# Refining a nanobody against a Mobiluncus mulieris toxin

A tyrosine on a loop marks this binding site, alongside two tryptophans and a phenylalanine on strands and several acidic loop residues. The target is the toxin component of a toxin-antitoxin system from Mobiluncus mulieris, possibly a single domain of it. All structures and binding outcomes here came from computer prediction, and none from experiment.

Target: MSKIIPSAYKHGFTDADILCAWDNYVWQIVEVQEPPKVIRLGYDSKARALEVGGVFDSEDWLIIHAMKARKKYLQQVPMPVRGYLL

Starting nanobody: QVQLQESGGGLVQPGGSLRLSCAASGFTSSIKAMGWFRQAPGKEREFVAASRKSDGSTNYADSVKGRFTISTDNAKNTVYLQMNSLNSGDTAVYYCAASLSRQPRVTFRGDYVYWGQGTQVTVSS

Residues are numbered sequentially along each chain, without an antibody numbering scheme. Each step mutated the working design, the best one up to that point. All mutations were in the nanobody, and the residues they contacted are the target's.

## Step 1: F27→D and R105→Y

F27→D in CDR1 and R105→Y in CDR3 ranked higher and were kept. F27 had packed on S58, and R105 had packed on Y25 and hydrogen-bonded to its backbone. Neither replacement made a steady contact. Instead, the nanobody's S101 moved its hydrogen bond from R40 to Y25, and both S101 and Q103 packed on that tyrosine, a rearrangement that may explain the gain.

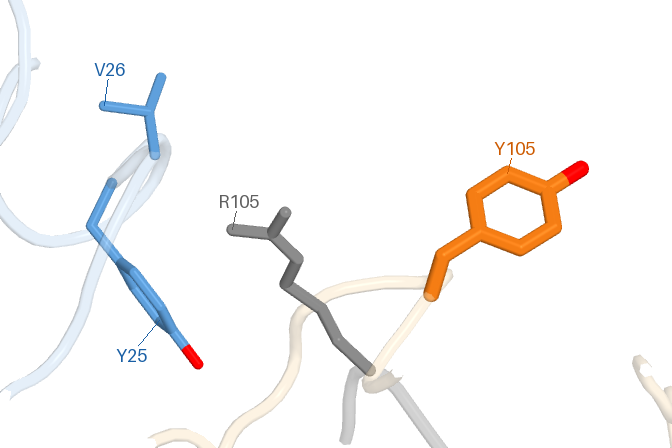
R105→Y near target Y25 and V26, with the old side chain gray, the new one orange and target residues blue. These views use one predicted model apiece and draw its polar contacts as dashes; a bond that most other predictions lack is treated as absent in the text.

## Step 2: F108→L, V113→I and Y114→D

Computed binding fell sharply with F108→L, V113→I and Y114→D, all in CDR3. F108 had packed on W27, V113 had met P36 and bonded to Q33 through its backbone, and Y114 had only grazed the target. No reliable pose emerged. Removing two aromatic rings and placing an acid near E34 may both have hurt.

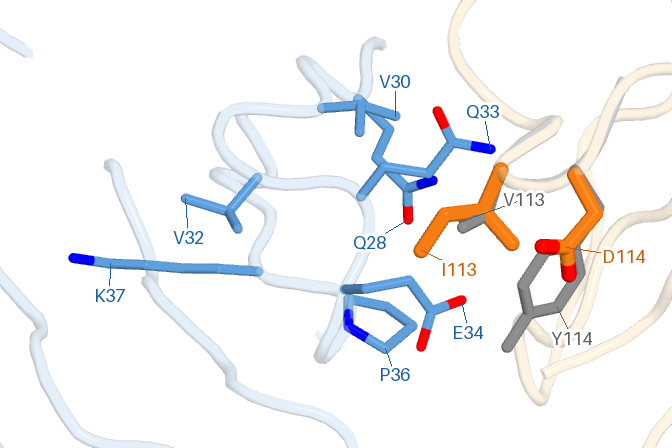
V113→I and Y114→D overlaid on the earlier pose, near target V30, Q33, E34 and P36.

## Step 3: L100→F and R102→I

The CDR3 pair L100→F and R102→I was predicted to bind far worse. L100 had nestled against P36, F56 and W61, while R102 formed a salt bridge with D60. Isoleucine cannot supply that charge, and phenylalanine may fit the hydrophobic patch poorly, though the variant's placement was too uncertain to tell.

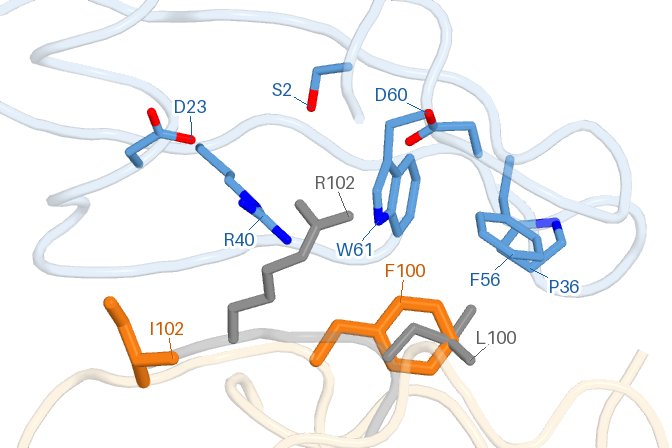
L100→F and R102→I with target P36, F56, D60 and W61.

## Step 4: D111→T and Y114→K

D111→T with Y114→K, also in CDR3, ranked much lower. The model could not place this variant with confidence. D111 had hydrogen-bonded to Y25, and neutral threonine is probably a poor substitute for its carboxylate, although the loss of the Y114 ring could also have mattered.

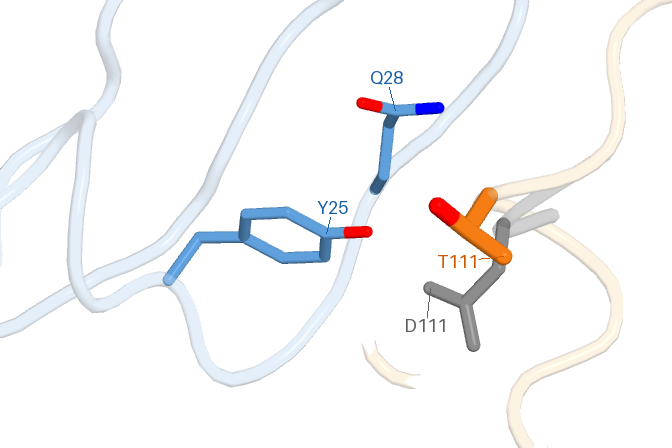
D111→T overlaid on the earlier pose, beside target Y25 and Q28.

## Step 5: L100→M, F108→D and V113→S

Together, L100→M, F108→D and V113→S were computed to be strongly unfavorable. No dependable pose was found. All three original side chains had made nonpolar contacts, and aspartate facing W27 or serine facing P36 would be expected to pack poorly.

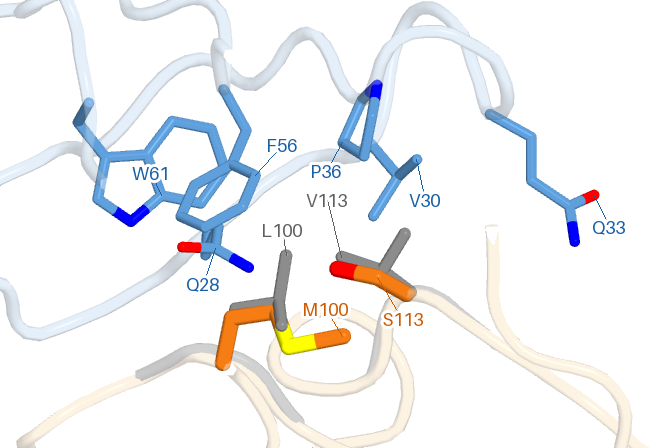
L100→M and V113→S overlaid on the earlier pose, near target V30, P36, F56 and W61.

## Step 6: D27→F and T107→I

Computed binding went up with D27→F, which restored the original CDR1 residue, and T107→I in CDR3. Both entered the working design. Neither position held a steady contact before or after, while L100 lost its packing on P36 and V113 its backbone bond to Q33. The contacts do not explain this gain.

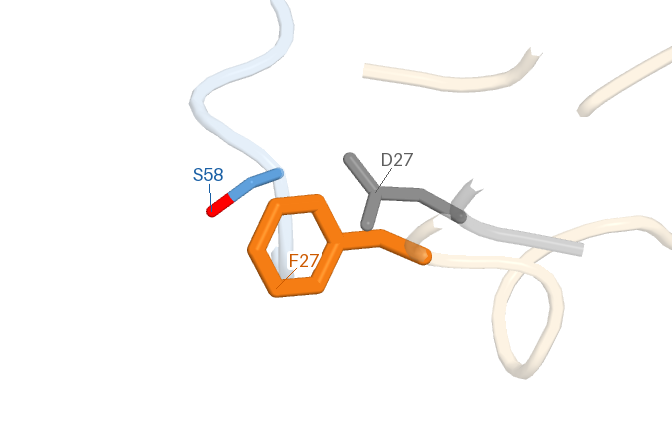
D27→F near target S58.

## Step 7: S30→N, S101→L and F108→T

S30→N in CDR1, with S101→L and F108→T in CDR3, was predicted to be very harmful. S30 had rested on F56. Leucine could not repeat the hydrogen bond from S101 to Y25, and threonine offered W27 no ring. Without a trustworthy pose, these remain only plausible causes.

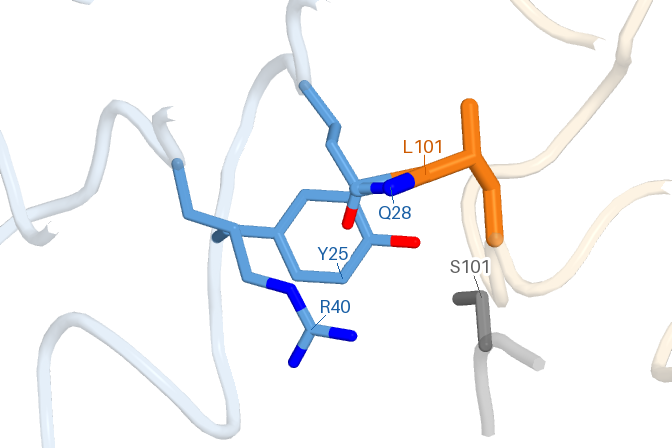
S101→L with target Y25, Q28 and R40.

## Step 8: Q103→K and F108→Y

Q103→K and F108→Y in CDR3 left the ranking about level and were not adopted. Lysine still packed on Y25 but lacked glutamine's hydrogen bonds to the backbone of D23 and Y25. Tyrosine kept the W27 contact and reached V81, so a loss and a gain may have cancelled.

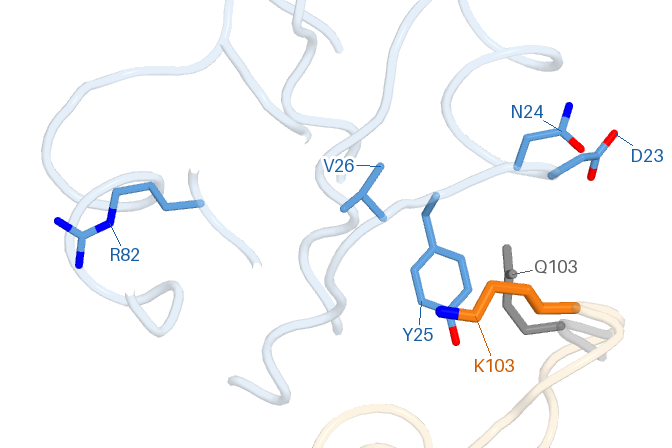
Q103→K with target D23, N24 and Y25.

## Step 9: S30→R and L100→F

S30→R combined with L100→F ranked far lower. Arginine kept the F56 contact, packed on E59 and hydrogen-bonded to its backbone. Phenylalanine touched P36 as well as F56 and W61. The added contacts do not account for the drop, a reminder that touching more need not mean fitting better.

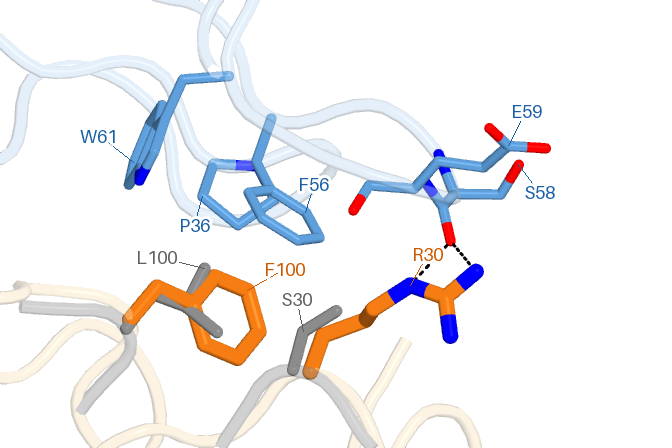
L100→F and S30→R with target P36, F56, E59 and W61.

## Step 10: L100→I, Y105→R and V113→I

Predicted binding dropped steeply with L100→I, Y105→R and V113→I, and no convincing pose remained. Y105 had made no steady contact, and V113 had packed on P36. Isoleucine branches closer to the backbone than leucine, which may have spoiled the fit of position 100 against F56 and W61.

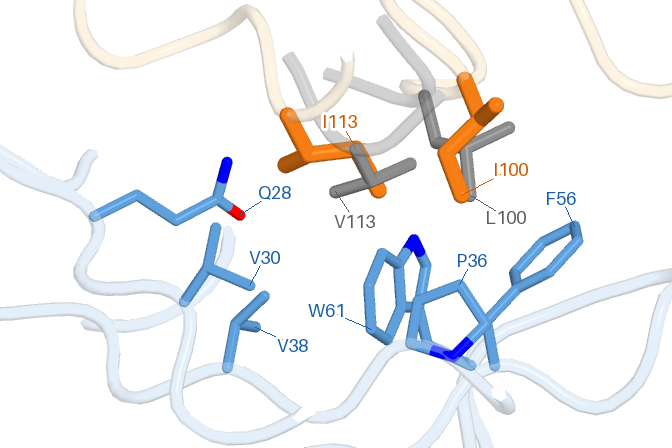
V113→I and L100→I with target V30, P36, F56 and W61.

## Step 11: S30→R, F108→M and Y114→S

The variant with S30→R, F108→M and Y114→S was predicted to bind much worse. Its position on the target was unresolved. Besides enlarging the residue at F56, it removed the rings that had packed on W27 and P36, which is a possible cause.

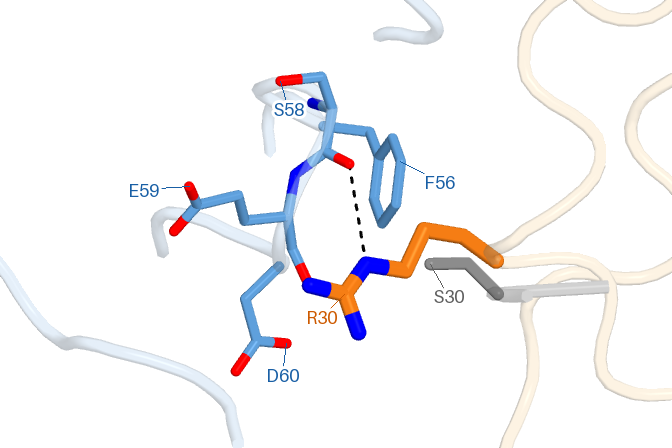
S30→R near target F56, S58, E59 and D60.

## Step 12: S30→E, S101→P and F108→W

S30→E, S101→P and F108→W were computed to be highly unfavorable as a set, and gave no credible pose. Tryptophan preserved an aromatic partner for W27. However, glutamate brought negative charge near E59 and D60, and proline removed the hydroxyl facing Y25 while stiffening CDR3.

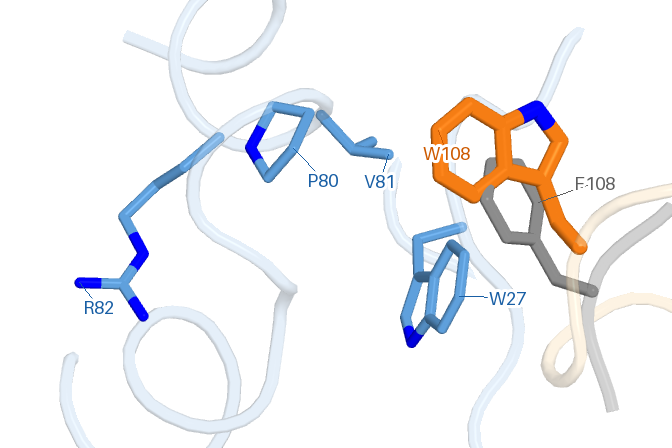
F108→W with target W27, P80 and V81.

## Step 13: Y105→I, R109→A and V113→I

Y105→I, R109→A and V113→I in CDR3 were predicted to be helpful, and all were carried forward. Positions 105 and 109 had no steady contacts either way. I113 kept P36, added packing on V30 and regained the backbone bond to Q33. The nanobody's L100 recovered P36 as Y114 lost it.

The larger side chain at 113 plausibly filled this nonpolar spot better, though it was never tested alone. Its presence here suggests that its partner mutations caused the drops in steps 2 and 10.

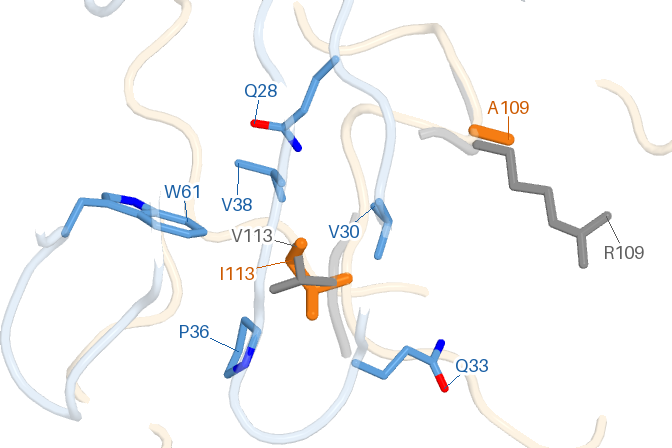
V113→I and R109→A with target Q28, V30, Q33 and P36.

## Step 14: Q103→S, A109→L and D111→S

With Q103→S, A109→L and D111→S, computed binding went down substantially. The pose shifted. S103 packed on N24 in place of glutamine's bonds to D23 and Y25, L109 merely brushed W27, and S111 bonded to Y25 through its own backbone and to the backbone of V26. The shorter side chains apparently could not hold the earlier arrangement around Y25.

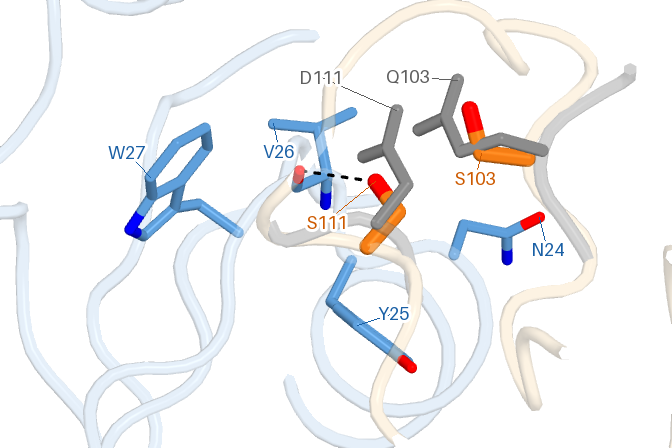
Q103→S and D111→S near target N24, Y25, V26 and W27, with the old binder overlaid on the new pose.

## Step 15: L100→V, G110→L and D111→H

L100→V, G110→L and D111→H ranked far below the working design. The model found no firm placement. Valine shortened the reach toward F56 and W61, and histidine replaced the carboxylate bonded to Y25. G110 had bonded to Q28 through its backbone, where a leucine side chain may not fit.

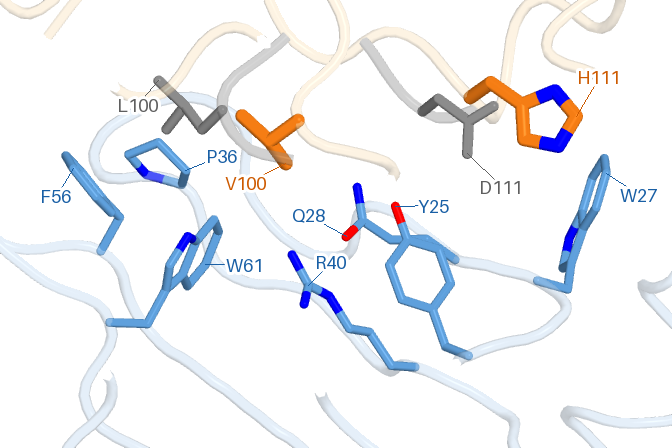
L100→V and D111→H with target Y25, P36, F56 and W61.

## Step 16: S30→R and F108→W

S30→R and F108→W were predicted to be harmless but no improvement, so the working design stood. Arginine stayed on F56 and traded serine's bond to the S58 backbone for a salt bridge with E34. Tryptophan packed on W27 and V81. This tolerance casts suspicion on the mutations that accompanied them in steps 9, 11 and 12.

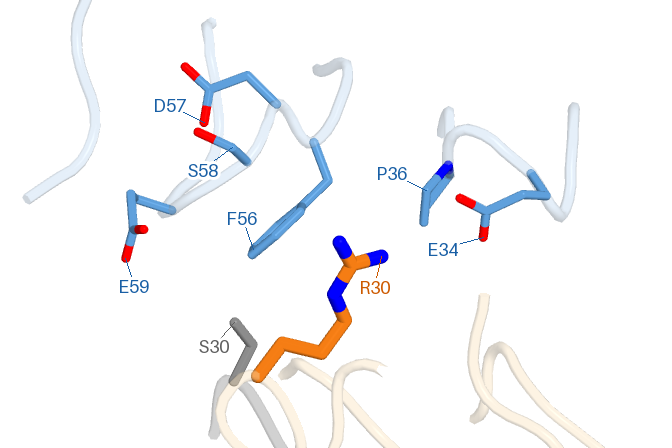
S30→R with target E34, F56 and S58.

## The final design

The design from step 13 was the best overall. It ranked far higher than the start and had a confidently predicted interface. Its net mutations were R105→I, T107→I, R109→A and V113→I.

Final nanobody: QVQLQESGGGLVQPGGSLRLSCAASGFTSSIKAMGWFRQAPGKEREFVAASRKSDGSTNYADSVKGRFTISTDNAKNTVYLQMNSLNSGDTAVYYCAASLSRQPIVIFAGDYIYWGQGTQVTVSS

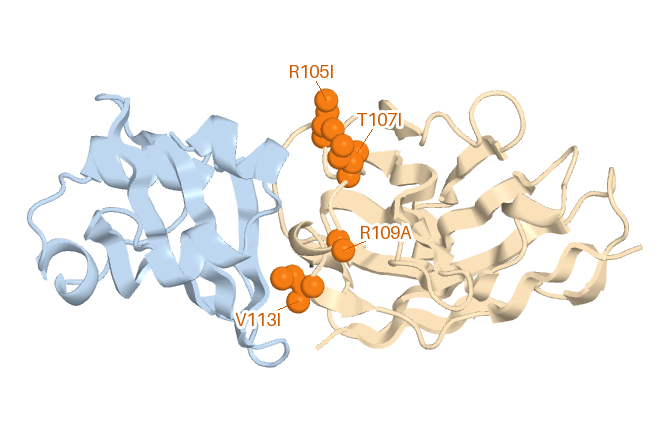
The final complex, with the target pale blue, the nanobody pale orange and side chains differing from the start as orange spheres.

## What this target wants from a binder

The predictions favor an interface carried mainly by CDR3. Its nonpolar contacts were leucine at 100 against the target's P36, F56 and W61, an aromatic ring at 108 against W27, and isoleucine at 113 against V30 and P36. They also favor polar partners around the target's Y25, namely S101, Q103 and D111, along with R102 opposite D60 and glycine at 110 beside Q28. In CDR1, serine or arginine at 30 could rest on F56.

The predictions argue against replacing L100, S101, D111 or Y114, or removing the ring at 108. Every variant that did so ranked far lower, although each carried other mutations too. The most promising room for change lay at 105, 107 and 109, which made no steady contact in the final model.